# Edits to a minibinder against a bacterial ADP-ribosylglycohydrolase family protein

The starting design was a 91-residue, four-helix minibinder that sat against a largely helical surface of its target, a bacterial ADP-ribosylglycohydrolase family protein.

Target sequence: MEVCYEGSKDRQIDSNKRRACVGPVGWAFDTIEDVLVYAKCSAECTHNHPEGIKGAQATALCVLMGRKGLSKEEIRSEISARFGYNLNFTCDEIRNTYKWGGTCQDTVPQAIVAFLDGNNFEDCIRNAVSIGGDSDTIACITGSIAEAYYGVPEELYVEAFNRLTPHFKNVVTEFEEKFGNNIL

Starting binder sequence: RPFFFFKLIVAAFFPDRSDDDDRDAVELASLSDMLMIAAFTGMDDDLMKKIIDEAEEIVEKSGNPELEKSYEEAKENIKFLEKALAAARRN

Backbone model:
């Protein structure tokens, strides 16, 4: 694929925040091959550290597998095998020993496990914020995957939607109508 | 499975941040995600313009150079991915 461009080396510290932006790749494409290609393109546009690219790919692939209905064990197995992550731990095991991680290798596996340990969307988010460290970044990764796997409970959606300005509400409403027509 | 903008929900559910810049950042990130999906799925130009107008209004009213930089970087990323998508979808 020739359309991807190398990112700047000076953006490697931002890599955890940028990986949270690849969730849309997992929604827009229907094959593992396309998701891997375009997640890499996305990560390379803003950073090009190999572990940052790997984290972006893993996140987007979890989104694809979640929305396609794969089980948590299928997701765990595929991600562990493909990226070499150790996903065989629990949030309880790391909660008291977690140190703030500035790298994709530490943050992404922990965010995936926060999803895997959860029993619903809210539970996944509680797991992610409970780990400590850069919990905002972890929650964004976990939330993108949990949204794809569980969907968002209607009461949470209504609460967030009601806080938007009227113009923003109109944008969201029109987007959701067209999203359903274009993705289905 | 509809897209529900989980970032806005996480902000509402875990509101431990103390200033308005955190809200602006979350809204901007959500609009950037919407714009990326709109570009990837070929949504019409009118909707993409509405998304852009909302994002630019947030950046302008915030007066925050960090938000402006983040939005410009998101637009650059979308531009690269649009090129990739156009190459893959020549039919």
């Amino acid at each position: 694929m020739e359309v991807c461009y190398e990112g700047s080396k000076d953006r490697q510290i931002d890599s955890n925040k940028r990986r949270a932006c690849v969730g849309p790749v997992g929604w827009a494409f229907d094959t593992i091959e396309d998701v891997l290609v375009y997640a890499k393109c996305s990560a390379e546009c803003t950073h090009n550290h190999p572990e940052g690219i790997k984290g972006a790919q893993a996140t987007a692939l979890c989104v694809l597998m979640g929305r396609k209905g794969l089980s948590k064990e299928e997701i765990r197995s595929e991600i562990s095998a493909r990226f070499g992550y150790n996903l065989n731990f629990t949030c309880d095991e790391i909660r008291n020993t977690y140190k703030w991680g500035g790298t994709c290798q530490d943050t992404v596996p922990q965010a995936i496990v926060a999803f895997l340990d959860g029993n619903n969307f809210e539970d996944c988010i509680r797991n992610a914020v409970s780990i400590g460290g850069d919990s905002d970044t972890i929650a964004c990764i976990t939330g993108s995957i949990a949204e794809a796997y569980y969907g968002v409970p209607e009461e949470l959606y209504v609460e967030a939607f009601n806080r938007l300005t009227p113009h923003f509400k109109n944008v969201v409403t029109e987007f959701e109508e067209k999203f359903g027509n274009n993705i289905l | 499975r509809p897209f529900f903008f989980f970032k806005l929900i996480v902000a509402a559910f875990f509101p431990d941040r103390s200033d308005d810049d955190d809200r602006d950042a979350v809204e901007l990130a959500s609009l950037s995600d919407m714009l990326m999906i709109a570009a990837f799925t070929g949504m019409d130009d009118d909707l993409m313009k509405k998304i852009i107008d909302e994002a630019e209004e947030i950046v302008e009213k915030s007066g925050n150079p960090e938000l402006e930089k983040s939005y410009e970087e998101a637009k650059e990323n979308i531009k690269f991915l649009e090129k990739a998508l156009a190459a893959a979808r020549r039919n």

Binder helix 1 presented hydrophobic side chains to target F121, I125 and L156, while binder residues 4 to 6 made backbone hydrogen bonds to target E147. Helix 2 covered target P24, F168, F175 and F179, helix 3 ran past target E174 and K178, and helix 4 lay against target Y38 to C45. Every structure and binding outcome described here was predicted by computation rather than measured. Each mutant was built on, and compared with, the best design so far, termed the incumbent.

## F6Y+E54D

The predicted effect of F6Y+E54D was negative. Y6 kept the phenylalanine's neighbours but lost its backbone hydrogen bond to target E147, and the shorter D54 touched target H167 without reaching F168. Either loss could have contributed.

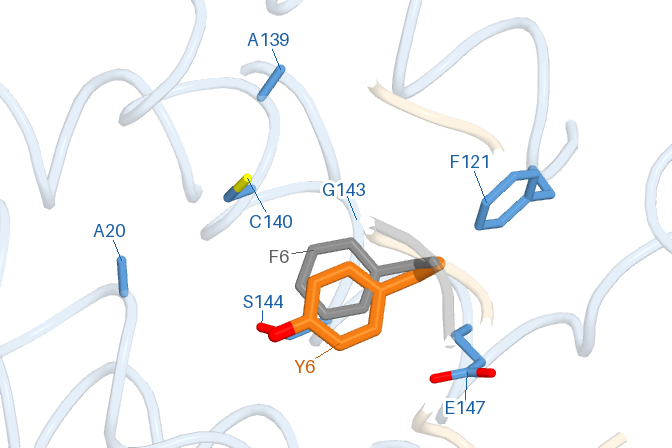
F6Y among target F121, C140, G143, S144 and E147, with the old side chain gray, the new one orange and target residues blue. Only one of the repeated predictions is pictured each time, with dashes for its possible hydrogen bonds; the text goes by what most predictions agree on, which may be fewer bonds.

## F4N+I37E

F4N+I37E was predicted to be deleterious. N4 gave up a backbone hydrogen bond to target E147 and contact with Y157. E37 lost target F179 and placed a carboxylate against P24 and F175, probably a poor match for these nonpolar rings.

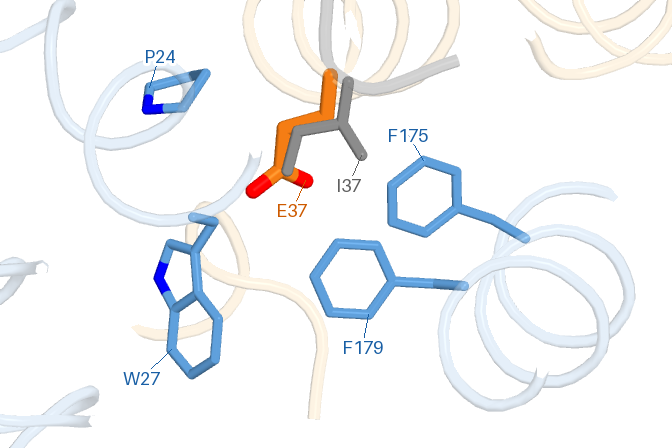
I37E beside target P24, W27, F175 and F179.

## F6H+F40M

Predicted binding was improved by F6H+F40M, which became the incumbent. H6 lost target C140 but kept the backbone hydrogen bond to E147 and added another through its side chain, while M40 retained target A28 and F29. An imidazole that combined flat packing with hydrogen bonding was a plausible cause, although the edits were not separated.

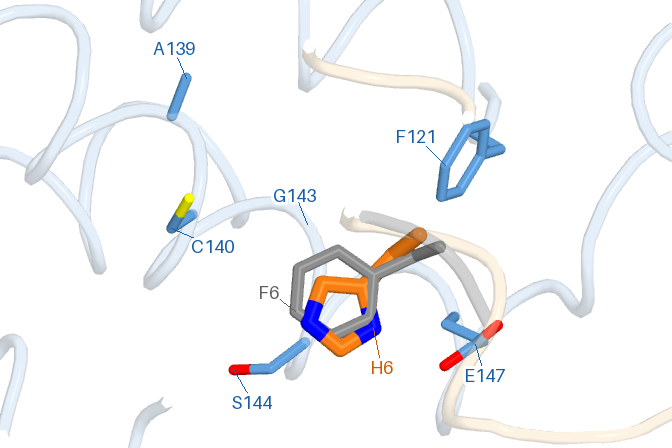
F6H with target F121, G143, S144 and E147.

## P2F+F3W+E73F+A84F

Together, P2F+F3W+E73F+A84F were predicted to diminish binding. F2 lost target Y157 and E176, and W3 exchanged target W27, E147, F175 and F179 for E176 alone. F73 reached target R11 and F84 lay against V37, Y38 and C41, but these gains apparently did not offset the loosened N-terminus.

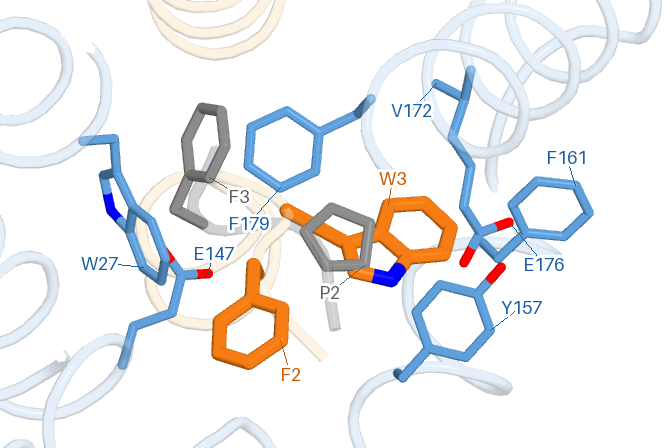
P2F and F3W near target W27, Y157, E176 and F179.

## F4S+D44P+K69Q+E73D

F4S+D44P+K69Q+E73D was predicted to boost binding, and all four edits were carried forward. D73 formed a salt bridge with target R11, where glutamate had made no stable contact. P44 traded a salt bridge with target K178 for packing and removed a negative charge near E174. S4 lost the backbone hydrogen bond to target E147 and contacts with V172 and F175, but binder R1, P2 and F3 gained target E176, F175 and F168, respectively. Position 69 remained outside the interface. Better charge pairing or a repacked N-terminus may have been responsible.

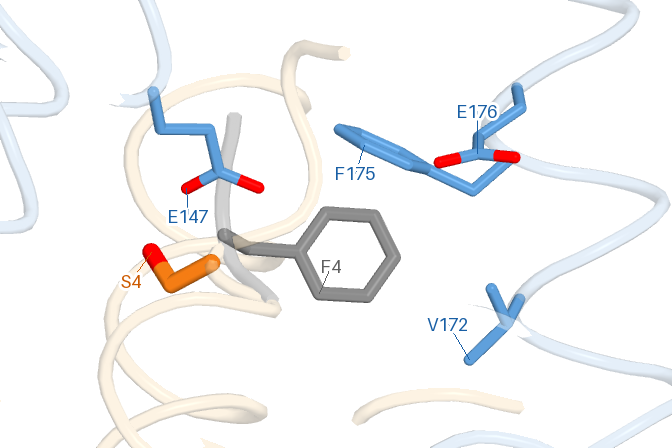
F4S alongside target E147, V172, F175 and E176.

## M34I+E54S+L67F+L85M

Predicted binding was reduced with M34I+E54S+L67F+L85M. The branched I34 kept target F175 but lost V171 and V172, and S54 lost both a hydrogen bond to target T165 and contact with F168. M85 added target F29 to Y38, while position 67 stayed out of contact. Thinner coverage of the target's hydrophobic helix was a likely cost.

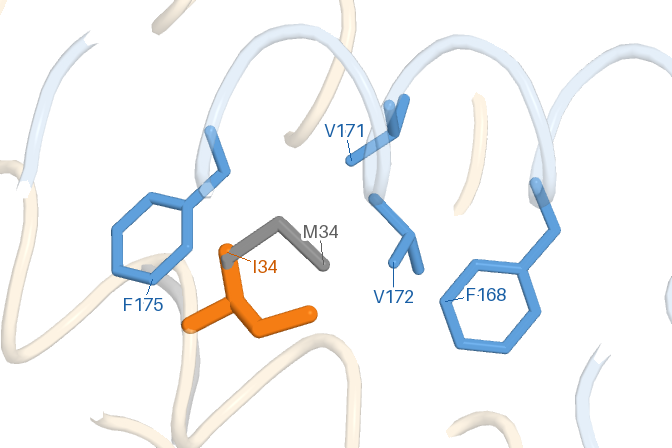
M34I against target F168, V171, V172 and F175.

## F14L+L31I+N64Y+L85F

The mutant F14L+L31I+N64Y+L85F had a negative predicted effect. L14 retained target S135 and D136 but not V129 or A139, suggesting that leucine could not span the patch covered by the ring. I31 and F85 kept target F168 and Y38, respectively, and position 64 had no partner before or after. Binder N77 also lost its hydrogen bond to target S42.

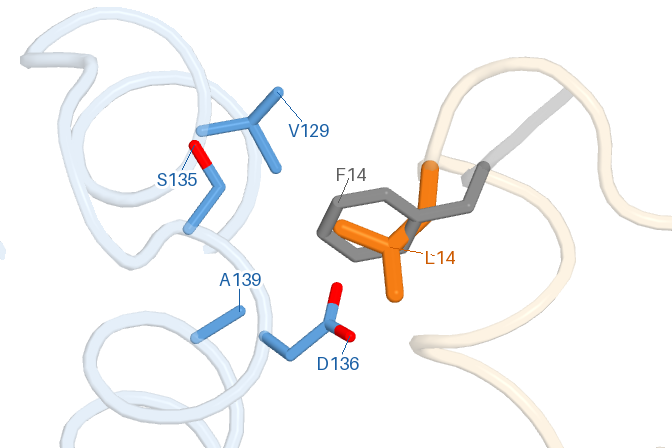
F14L near target V129, S135, D136 and A139.

## F5N+P44E

F5N+P44E was predicted to diminish binding. F5 had nestled among target Y157, F161 and V172 with a backbone hydrogen bond to E147, whereas the small, polar N5 only grazed E147 and Y157. A salt bridge from E44 to target K178 apparently did not compensate.

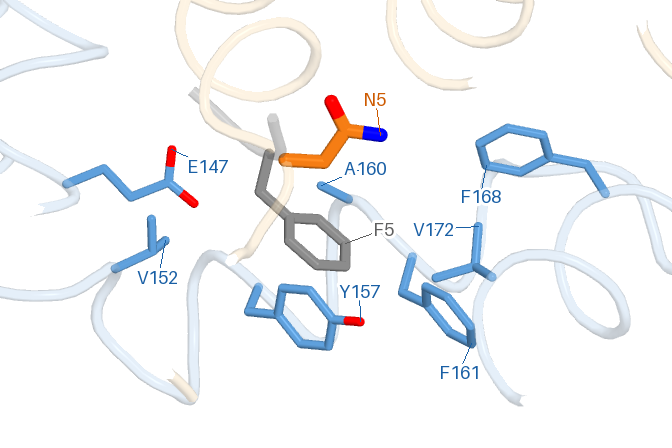
F5N among target E147, Y157, F161 and V172.

## M34F+E54L

For M34F+E54L, the predicted effect was negative. F34 kept target V172 and F175 but lost V171, as isoleucine had, hinting that flexible methionine fitted better. L54 added target H167 and V171 to its F168 contact but could not hydrogen-bond to T165.

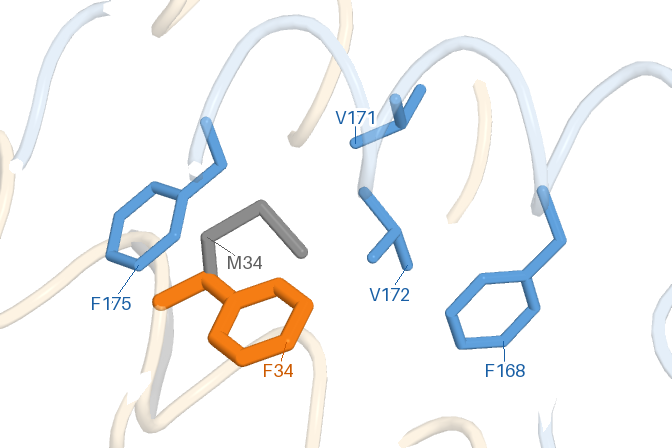
M34F beside target F168, V171, V172 and F175.

## I9Y+K50L

I9Y+K50L was predicted to be strongly deleterious. Y9 exchanged target V152 for I125, and neighbouring binder residues F5 and H6 lost packing contacts, perhaps because the larger ring crowded helix 1. L50 still touched target E174 but lacked the charge for a salt bridge.

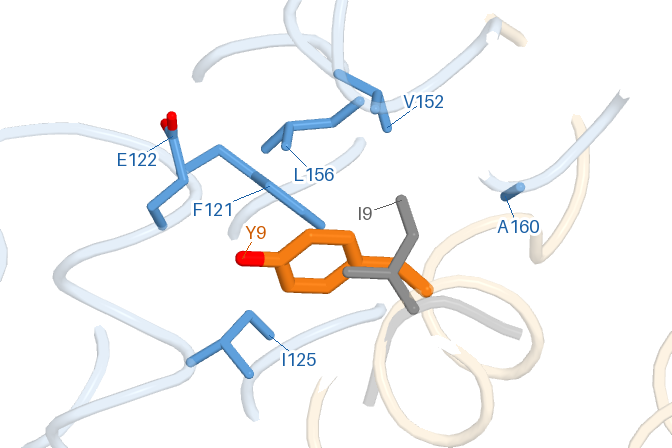
I9Y among target F121, I125, V152 and L156.

## I37L+E76L

With I37L+E76L, predicted binding was reduced. L37 kept the isoleucine's partners and added target A28, while L76 firmed up a marginal contact with target C45. These local gains did not explain the outcome, although binder P2 and F3 lost contacts with the target's hydrophobic helix.

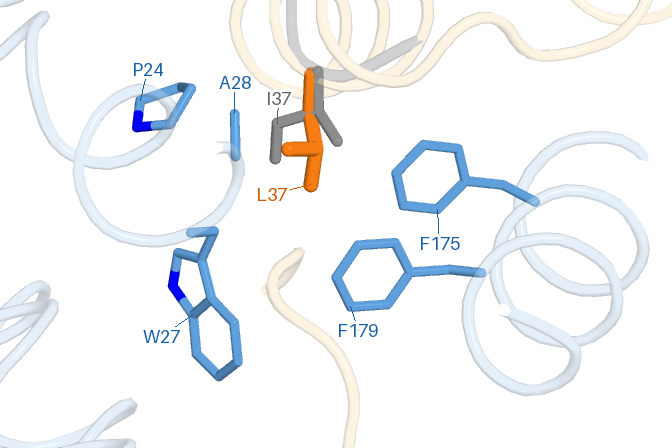
I37L with target P24, W27, A28, F175 and F179.

## E54S+N64I

The pair E54S+N64I was predicted to be deleterious. S54 hydrogen-bonded to target H167 instead of T165 and no longer reached F168, and binder I51 lost target V171. Position 64 remained off the interface, so the shorter side chain at 54 was the likelier cause, though an effect on the binder's loop was possible.

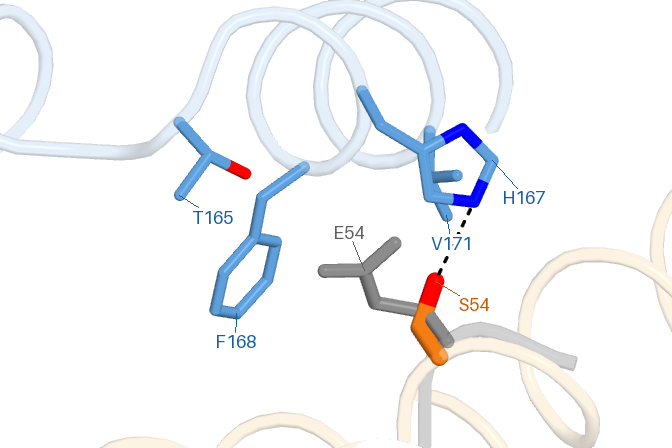
E54S near target T165, H167, F168 and V171.

## F14A+T41D+E54F+E66T

Predicted binding was greatly reduced by F14A+T41D+E54F+E66T, and the binder shifted on the target. A14 lost target V129, S135 and A139 and only brushed D136. D41 lost target A28, and F54 met target H167 and F168 without the T165 hydrogen bond. Position 66 made no lasting contact in either form. The losses at separate sites may have compounded one another.

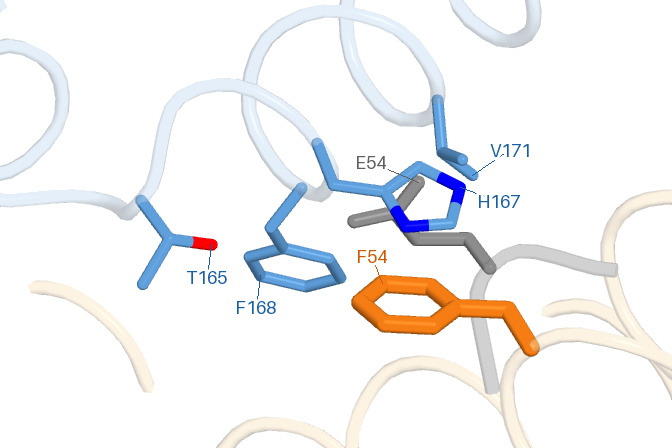
E54F beside target T165, H167, F168 and V171.

## H6T+D33V

The predicted effect of H6T+D33V was strongly negative, and the binder moved from the incumbent's position. T6 still hydrogen-bonded to target E147 but lost F121 and S144, and the backbone bonds from binder residues 5 and 6 disappeared. V33, like aspartate, touched target P24. A side-chain hydrogen bond alone seemed insufficient to replace histidine.

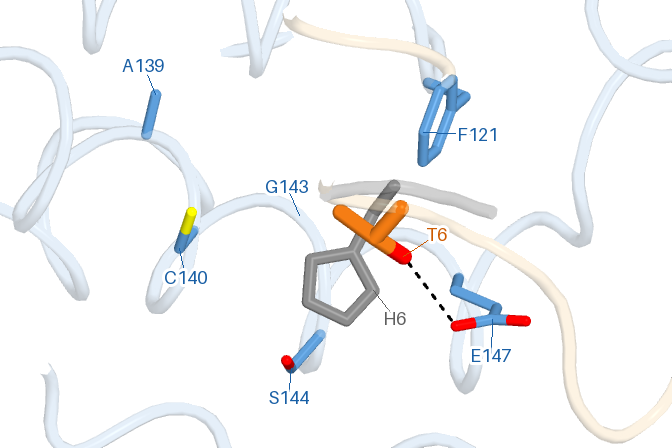
H6T among target F121, G143, S144 and E147.

## F5Y+D33N

F5Y+D33N was predicted to diminish binding sharply. Y5 kept the backbone bond to target E147 and contact with Y157, but exchanged F161 and V172 for E176, suggesting that its hydroxyl was poorly accommodated in the nonpolar site. N33 retained target P24, although the lost charge could also have mattered.

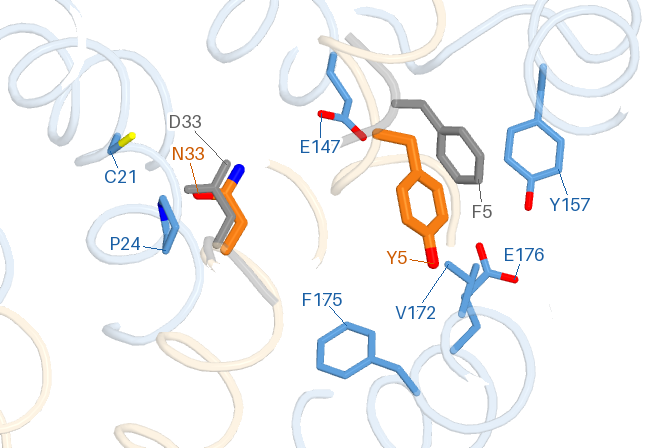
F5Y and D33N with target P24, E147, Y157, V172 and E176.

## H6L+M34F

H6L+M34F was predicted to be highly deleterious. L6 kept the histidine's packing partners but lost its backbone and side-chain hydrogen bonds to target E147, and F34 again lost target V171. The penalty exceeded that of M34F+E54L, which pointed toward position 6 without isolating it.

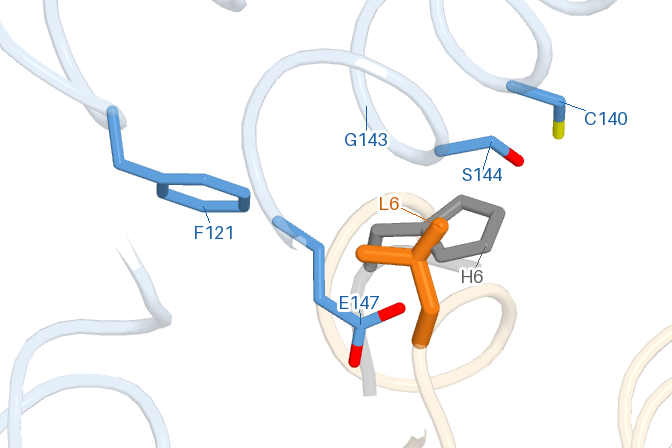
H6L against target F121, G143, S144 and E147.

## The final design and the target's preferences

The best design overall was F4S+F6H+F40M+D44P+K69Q+E73D. Its predicted binding was improved over the start, and its interface was modelled with confidence.

Final binder sequence: RPFSFHKLIVAAFFPDRSDDDDRDAVELASLSDMLMIAAMTGMPDDLMKKIIDEAEEIVEKSGNPELEQSYEDAKENIKFLEKALAAARRN

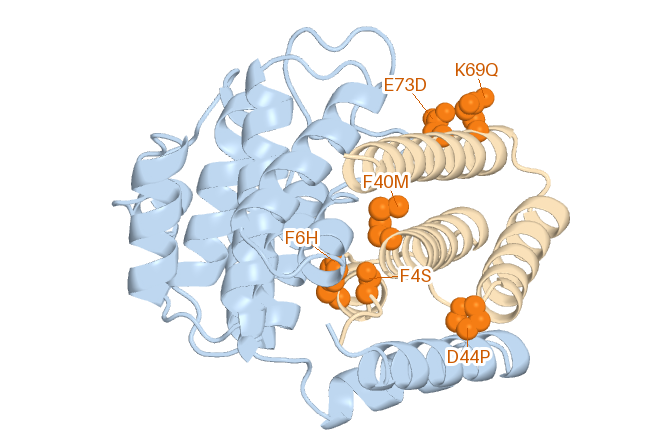
The final complex, with the target pale blue, the binder pale orange and side chains that differ from the start as orange spheres.

Because every mutant combined edits, preferences at single positions remained inferences. On helix 1, the predictions favored phenylalanine at 5 against target Y157, F161 and V172, histidine at 6 bonded to target E147, and a compact isoleucine at 9, followed by a loop phenylalanine at 14 spanning target V129 and A139. On helix 2, they favored flexible methionine at 34 and isoleucine at 37 over the hydrophobic surface around target F175, with methionine accepted at 40.

Around this core, the predictions favored polar partners of suitable reach: binder K50 for target E174, binder E54 for target T165 and binder D73 for target R11. They disfavored mutants that lost the backbone hydrogen bond at position 6, introduced polar groups at 5, 9 or 37, shrank 14, or replaced D33, M34 or E54. Added hydrophobic contact was not by itself enough to improve predicted binding.